# Shaping a minibinder against dihydrofolate reductase

The target is dihydrofolate reductase from Fundicoccus ignavus, an enzyme of folate metabolism. The binding site combines strands, helices and loops, and a 72-residue minibinder meets it with two helices and a trailing loop.

Target sequence: MPRLLFYGAISLDGYLAGRHDELDWLHATYLGEAGATTYDTFIETVDTLVMGRVTFEETMRSISLDDWIGERSIIVFSRNTDYVYDDERVTIVHTDPIAYLIALQSEDDAGDIWIVGGGQLLNPILEADLIDEWWIQIAPVLLGQGKPLFEVGDYAKRLEFVNSTQMGELIELHYRRK

Starting binder: NKFREFFARWYDRFMDRVEEAREEHEEDGDGASDEEFERKKKSLKSEFLMYLAWAANFVDSDSDYDDDDDDR

This is the structural model for those sequences.
Amino acid sequence: MPRLLFYGAISLDGYLAGRHDELDWLHATYLGEAGATTYDTFIETVDTLVMGRVTFEETMRSISLDDWIGERSIIVFSRNTDYVYDDERVTIVHTDPIAYLIALQSEDDAGDIWIVGGGQLLNPILEADLIDEWWIQIAPVLLGQGKPLFEVGDYAKRLEFVNSTQMGELIELHYRRK
Amino acid sequence: NKFREFFARWYDRFMDRVEEAREEHEEDGDGASDEEFERKKKSLKSEFLMYLAWAANFVDSDSDYDDDDDDR
Repeated sequence: MPRLLFYGAISLDGYLAGRHDELDWLHATYLGEAGATTYDTFIETVDTLVMGRVTFEETMRSISLDDWIGERSIIVFSRNTDYVYDDERVTIVHTDPIAYLIALQSEDDAGDIWIVGGGQLLNPILEADLIDEWWIQIAPVLLGQGKPLFEVGDYAKRLEFVNSTQMGELIELHYRRK
Repeated sequence: NKFREFFARWYDRFMDRVEEAREEHEEDGDGASDEEFERKKKSLKSEFLMYLAWAANFVDSDSDYDDDDDDR
């Protein structure tokens, strides 16, 4: 059964970005010699990336599909029925993300599904309780304001602790569905 | 927007670090160091992809059905 996975970094006080969308605090964080090792372990089982249209477009400005995903697939959610993208690895979906993800997860032979973002896509997924495992990296920074990873919503849930890993100045927490 | 500025700086730094690793590899000058260079390059790519993953969480318009989006 494919798992739905989340991977993301926050400040100690829970923000993805500063008040003016600053990411310099994350850029300045020392990762140590093994900094990307947990990412390599995380991505090893992933067959499908899931994201919103804006996330897809902004990422594609910076990297080619070959370099980004290799042979993996991408699901892009957009309500714009005119939105298309011409690559066999990319599927544009115009229907309800929750129903689509439930159906996608029912495929026994598929690898894992990574919910990439952004926050508007993540919020309904959180409220539907679809995420199976979480990798959250916490930087030693207090931002005091900005864009939170976990917005106010109806998703209260206890998770199971799996393990923690130090990555230089970051601590990565691995939690899963209890 | 800040998302684009962030990616451009990370990409530039990734490319600079790959070039530095390539220059060190050429100074060593043997076939065994080809494998070391390829491993270093793969590690640098993984690090870049990790930063990309982090920045992608940030984008807040994933269900935008309106074409007047700008600046984010």

All structures and binding outcomes here are computed predictions, with nothing measured at the bench. Each round tests a set of substitutions against the parent, the best design so far.

## Round 1

Q: How would you characterise the binding outcome of R4K + R13F + L49Q?

A: Impaired binding is predicted, so the parent stays. In the binder's first helix, Lys4 loses arginine's salt bridge to target Glu58, and Phe13 only grazes target His27. In its second helix, Gln49 hydrogen-bonds to the target's Asp67 backbone but gives up leucine's packing on target Trp68. The new polar contact apparently cannot cover these losses.

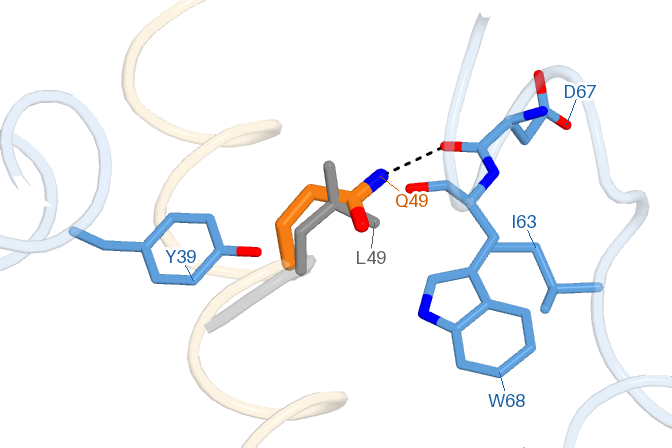
L49Q near target Tyr39, Asp67 and Trp68, with the old side chain gray, the new one orange and target residues blue. The close-ups each come from a single predicted structure, whose polar contacts are dashed; the text goes by what most predictions agree on, which may be fewer bonds.

## Round 2

Q: Would W10D + K42R + V59L + S63T hurt the binder's grip?

A: No, predicted binding holds steady, and the parent is kept. The binder's Asp10 still packs on target His27 and adds a hydrogen bond, suggesting that a large ring is optional here. Leu59, late in the second helix, trades target Val54 for Glu58. Neither Arg42 nor the loop's Thr63 holds a lasting target contact.

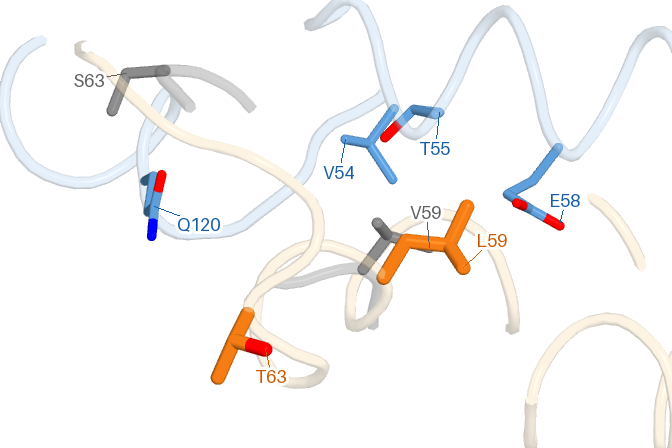
V59L + S63T beside target Val54, Thr55, Glu58 and Gln120.

## Round 3

Q: Which label fits R9K + R13Y + A53S: beneficial, detrimental or neutral?

A: Neutral, by prediction, so none is adopted. The binder's Lys9 keeps the positive charge and the salt bridge to target Asp24, while Tyr13 loses touch with target His27. In the second helix, Ser53 is nearly as compact as alanine and rests on target Trp114 just as it did.

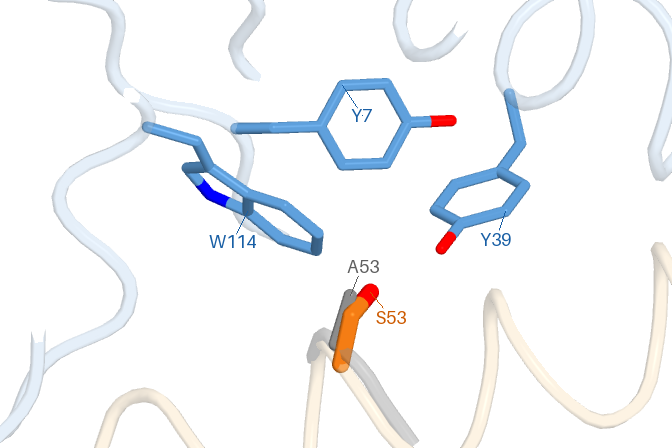
A53S among target Tyr7, Tyr39 and Trp114.

## Round 4

Q: If we introduce E47Q + F48L + D62L + S63A, should we expect improvement?

A: No, expect no meaningful change, and the parent stands. Binder position 47 moves from target Leu31 to Thr37, and the smaller Leu48 loses phenylalanine's contact with target Ile63. Where the second helix ends, the binder's Leu62 and Ala63 only skim the target, like the residues they replace.

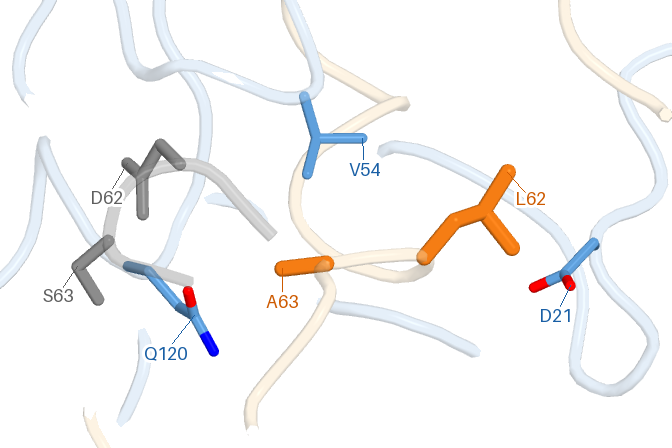
D62L + S63A near target Asp21, Val54 and Gln120, with the old binder laid onto the new pose.

## Round 5

Q: What is the binding outcome of L49M + M50S + A53L + W54R?

A: Predicted binding is severely impaired, and the variant is dropped. It cannot be placed on the target with confidence, so only the old contacts offer clues. In the parent's second helix, Met50 lies against target Tyr7, Tyr39 and Met167, while Trp54 packs on target Ala9, Leu26 and Leu170 and hydrogen-bonds to Gln137. Small, polar serine and charged arginine probably suit this largely nonpolar pocket poorly, though the changes at 49 and 53 may contribute.

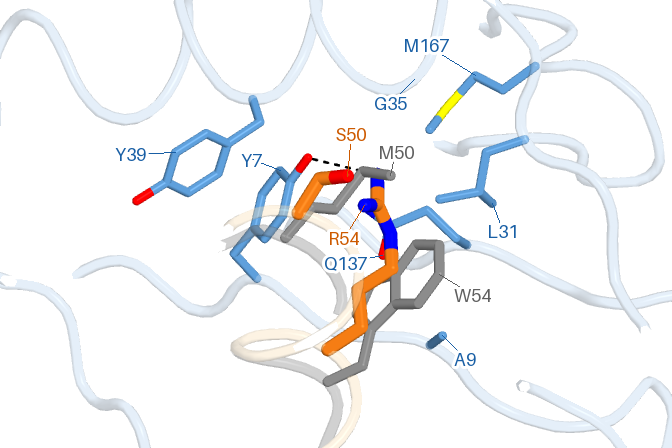
W54R + M50S, shown with target Tyr7, Ala9, Leu31, Tyr39, Gln137 and Met167.

## Round 6

Q: Would R9M + W10Q + D60S + Y65F weaken the binder's hold?

A: No, it is predicted to improve it, and this becomes the parent. The binder's Tyr65 merely brushed target Ser78 and Arg79, whereas Phe65 packs on target Phe77, Pro97 and Gln120. Shedding the hydroxyl may help the ring settle against this partly nonpolar patch.

In the first helix, Met9 exchanges a salt bridge to target Asp24 for packing on target His27, to which Gln10 now hydrogen-bonds. The binder's Ser60 makes no lasting contact. Credit belongs to the set as a whole.

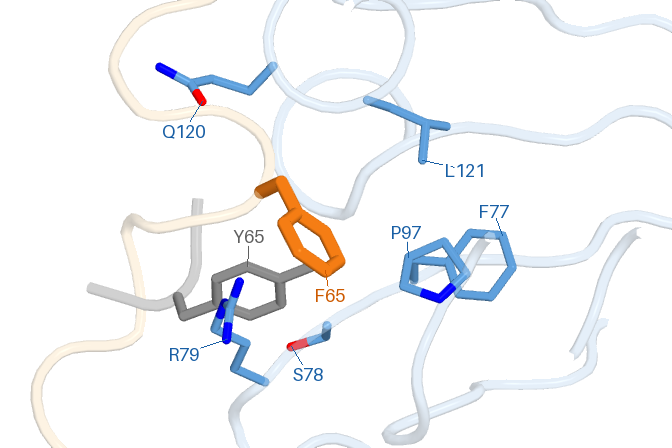
Y65F near target Phe77, Arg79, Pro97 and Gln120, with the old binder overlaid on the new pose.

## Round 7

Q: Is F6P + K40Q + F48Y + A53L beneficial, detrimental or neutral?

A: Strongly detrimental in the prediction, so the parent remains. The binder's Phe6 packed on target Leu23, Leu26 and His27. Proline hardly reaches that surface and tends to disrupt helices. The binder's Leu53 extends beyond target Trp114 to Tyr7 and Tyr39, possibly crowding them. Its Tyr48 gains a hydrogen bond to the target's Ser62 backbone, while position 40 stays off the interface.

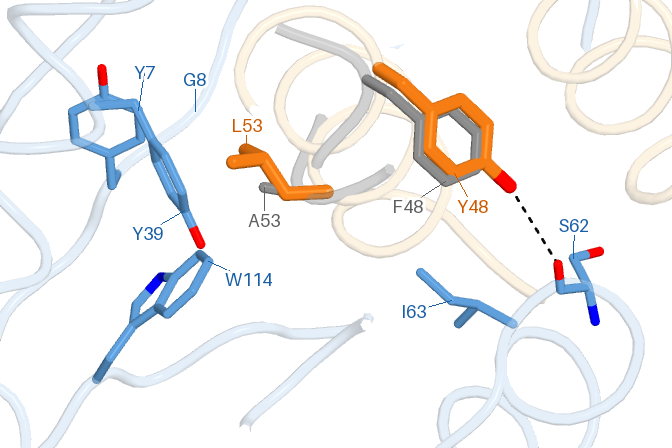
A53L + F48Y with target Tyr7, Tyr39, Ser62, Ile63 and Trp114.

## Round 8

Q: Should we expect F7Q + S61H + D64Q to improve the binder?

A: No, predicted binding is about the same, and the parent is unchanged. Near the second helix's end, His61 reaches further than serine, hydrogen-bonding to target Glu151 and the Pro148 backbone. However, the binder's Gln64 loses aspartate's bonds to target Thr55 and Gly118, and Gln7 loosens its contact with target Ser62. Gains and losses may cancel.

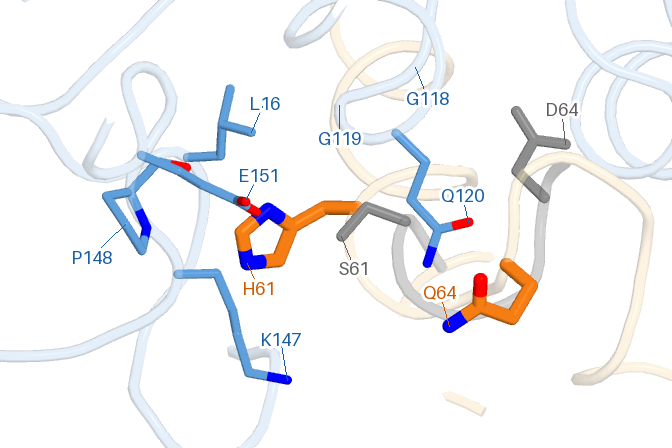
S61H + D64Q around target Gly118, Lys147, Pro148 and Glu151.

## Round 9

Q: How would you describe binding after F6V + S46V + N57W + D71N?

A: Impaired, according to the prediction, so these are discarded. The binder's Trp57, in the second helix, keeps asparagine's hydrogen bonds to the backbone of target Tyr7 and Val116 and packs much more widely. Its bulk may displace the helix, since binder Leu52 loses target Thr59 and Trp68. Meanwhile Val6 falls short of target Leu26, Val46 forfeits serine's hydrogen bond to target Asp40, and binder position 71 remains unengaged.

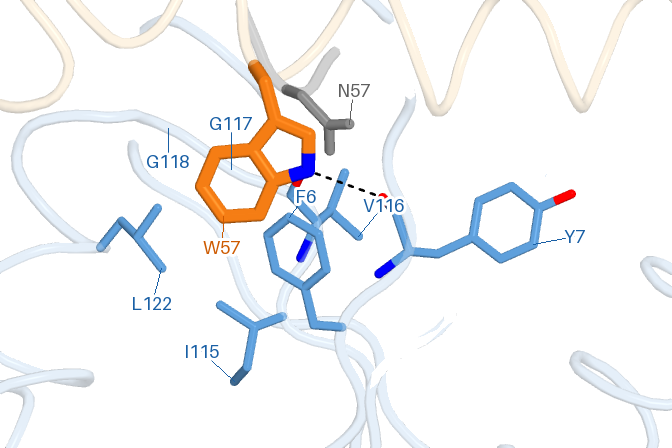
N57W against target Phe6, Tyr7, Val116, Gly117 and Leu122.

## Round 10

Q: Would Y51R + A53S + F58Y + D62V hurt binding?

A: No, binding is predicted to improve, giving a new parent. All the changes lie in the binder's second helix. Arg51 keeps tyrosine's contact with target Leu31 and adds hydrogen bonds to the backbone of target Leu26 and Thr29. Tyr58 preserves the ring's packing while its hydroxyl can bond to target Asp21. Val62 now packs on target Lys147, and Ser53 stays on target Trp114. Adding polar bonds while retaining these residues' packing is a plausible explanation.

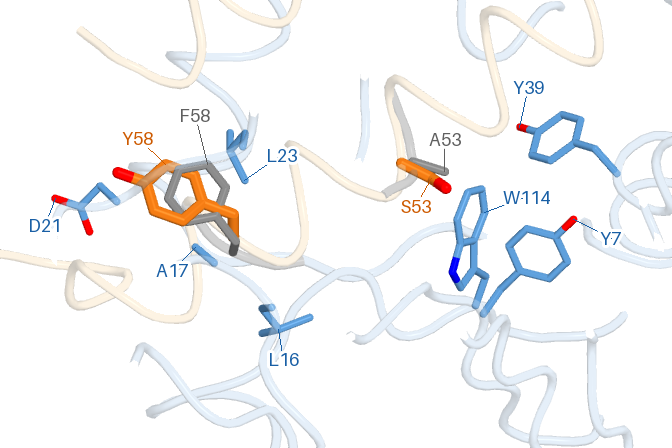
F58Y + A53S with target Ala17, Asp21, Leu23 and Trp114.

## Round 11

Q: Beneficial, detrimental or neutral: which describes R4A + R13T + W54Y + S61L?

A: Detrimental, by a large predicted margin, and the parent is retained. The binder's Ala4 cannot form the salt bridge to target Glu58, and the short Thr13 loses arginine's hydrogen bonds to target His27. Tyr54 still bonds to target Gln137, but its smaller ring leaves target Leu31 and Leu170. New packing by binder Leu61 on target Leu16 and Lys147 does not appear to compensate.

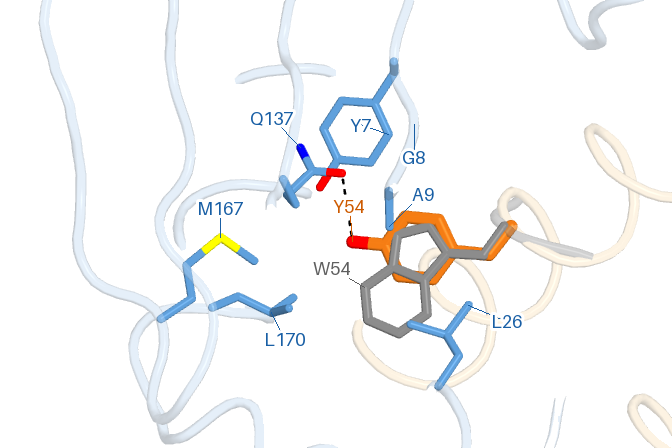
W54Y among target Tyr7, Ala9, Leu26, Gln137 and Leu170.

## Round 12

Q: If we introduce M50Q + W54Y + F65D, should the binder improve?

A: No, expect a decline, so the parent stays. The binder's Tyr54 again misses target Leu31 and Leu170. Gln50 hydrogen-bonds to target Tyr7 and the Gly35 backbone but loses methionine's packing on Tyr7 and Leu31. In the binder's loop, Asp65 abandons target Phe77 and Pro97, leaving a backbone bond to target Arg53. Polar bonds seem a poor replacement for this nonpolar packing.

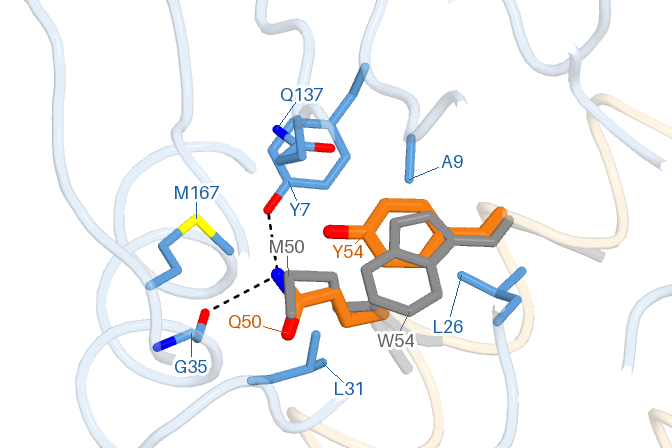
W54Y + M50Q near target Tyr7, Leu26, Leu31, Gly35 and Gln137.

## Round 13

Q: How would you characterise binding with F6N + R13Q + L49T + L52E?

A: Heavily impaired in the model, and nothing carries forward. The binder's Asn6 retains only target Leu23, while Gln13 bonds to target His27 but no longer to its backbone. In the second helix, Thr49 loses target Trp68, and Glu52 loses leucine's contact with target Ile63. Putting polar or charged groups in place of hydrophobic ones probably loosens both helices.

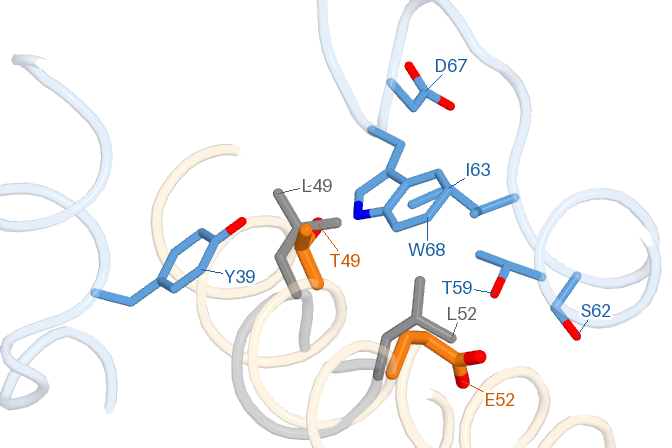
L49T + L52E beside target Tyr39, Ser62, Ile63 and Trp68.

## Round 14

Q: Would S43A + N57L + D64I + D66E harm the binder's grip?

A: Yes, weaker binding is predicted, so the parent holds. The binder's Leu57 adds packing but lacks the amide that bonded to the backbone of target Tyr7 and Gly117. In the loop, Glu66 loses aspartate's salt bridge to target Arg53 and its bonds to target Ser78 and Arg79, suggesting that length matters alongside charge. Binder Ile64 gains packing on target Gln120, while Ala43 loosens from target Gly35.

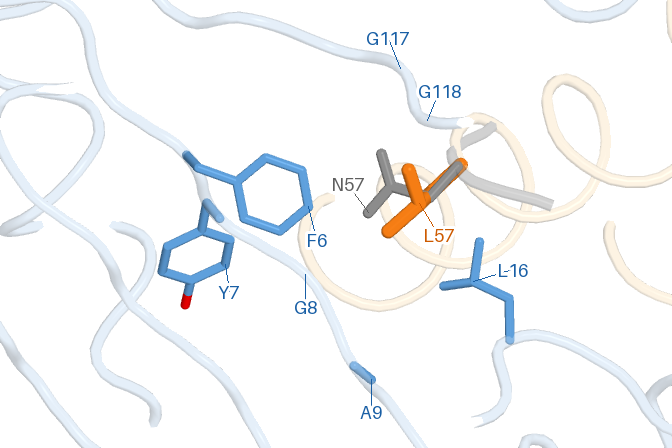
N57L near target Phe6, Tyr7, Gly8, Leu16 and Gly117.

## Round 15

Q: Which label suits F7A + V59Y + S63V: beneficial, detrimental or neutral?

A: Beneficial, by prediction, and the variant takes over as parent. In the binder's loop, Val63 packs on target Val54, which serine only grazed, making a natural nonpolar pairing. Tyr59 keeps target Val54 and Glu58 but leaves Thr55, and Ala7 largely lets go of target Ser62. Elsewhere, binder Lys45 bonds to the target's Asp67 backbone. These modest shifts only partly explain the gain.

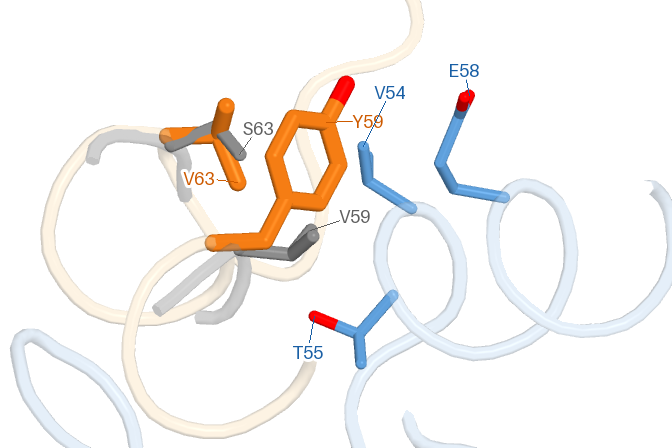
V59Y + S63V against target Val54, Thr55 and Glu58.

## Round 16

Q: Should M50Y + Y58M + F65L + D67I be expected to improve binding?

A: No, a decline is expected, and the parent is kept. The binder's Tyr50 contacts more of the target than methionine and hydrogen-bonds to target Gln137. But Met58 loses the bond to target Asp21, Leu65 keeps only target Gln120 from phenylalanine's patch, and Ile67 loses a backbone bond to target Arg53. Those losses could mask any benefit at position 50.

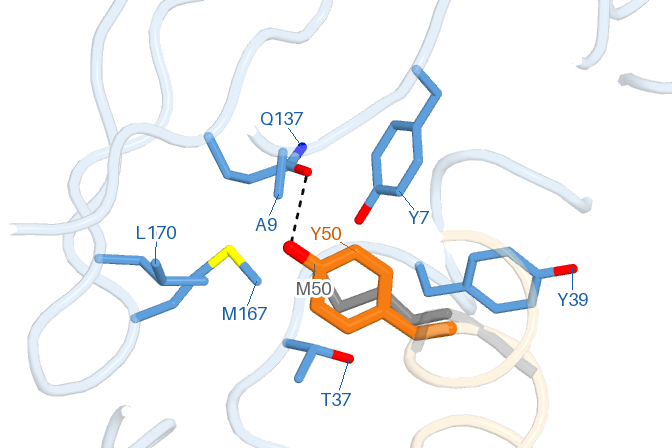
M50Y among target Tyr7, Tyr39, Gln137, Met167 and Leu170.

## Round 17

Q: What is the binding outcome of F6Y + M50I + R51W + Y59D?

A: Predicted binding is greatly impaired, so the parent stands. The binder's branched Ile50 no longer reaches target Tyr7, Gln137 or Met167. Trp51 packs on target His27 but lacks arginine's bonds to the target backbone. Tyr6 bonds to the backbone of target Leu23 and Asp24 while leaving Leu26 and His27. Binder Asp59 loses most of its packing and may be repelled by target Glu58.

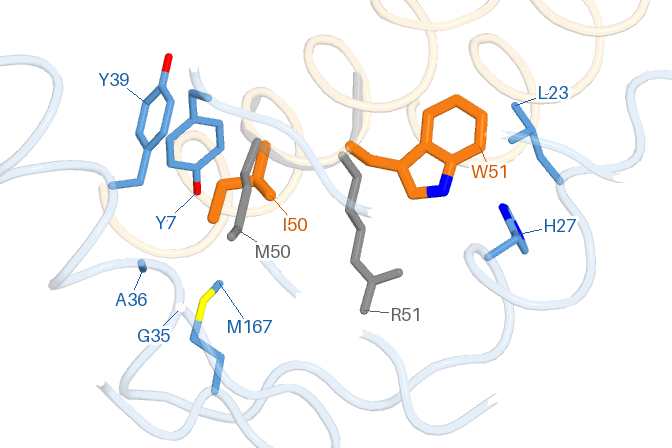
M50I + R51W with target Tyr7, His27, Gly35, Tyr39 and Met167.

## The best design

The best design comes from round 15 and carries the substitutions of rounds 6, 10 and 15. Its modelled interface is confident, and its predicted binding is far better than the starting binder's.

Final binder: NKFREFAAMQYDRFMDRVEEAREEHEEDGDGASDEEFERKKKSLKSEFLMRLSWAANYYSSVVDFDDDDDDR

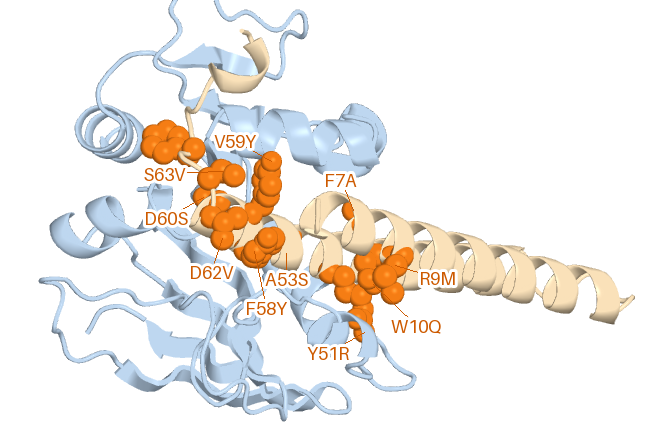
The whole final complex, with the target pale blue, the binder pale orange and side chains that differ from the start as orange spheres.

## What this target wants

Because substitutions always come in groups, the lessons for individual positions are inferences. The predictions favor a hydrophobic face on the binder's second helix: Leu49 against target Tyr39 and Trp68, Met50 against target Tyr7 and Met167, Leu52 against target Ile63, and Trp54 against target Leu26 and Leu170. Binder position 53 does best small, as alanine or serine.

Around that core, they favor well-placed polar groups: Asn57 and Arg51 for the target backbone, Tyr58 for target Asp21, and Arg4 for target Glu58. The binder's Gln10 and Arg13 bond to target His27, though both positions show some tolerance. Phenylalanine is favored at binder position 6, against target Leu23 and Leu26, and at 65, against target Phe77 and Pro97. Binder Tyr59 and Val63 cover target Val54, and Asp66 pairs with target Arg53.

The predictions argue against shrinking or charging the core residues, bulk at binder position 53, hydrophobic replacements for Asn57, proline in the first helix, and an acid at position 59. Extra contacts alone do not ensure better predicted binding, especially when existing packing or hydrogen bonds are lost along the way.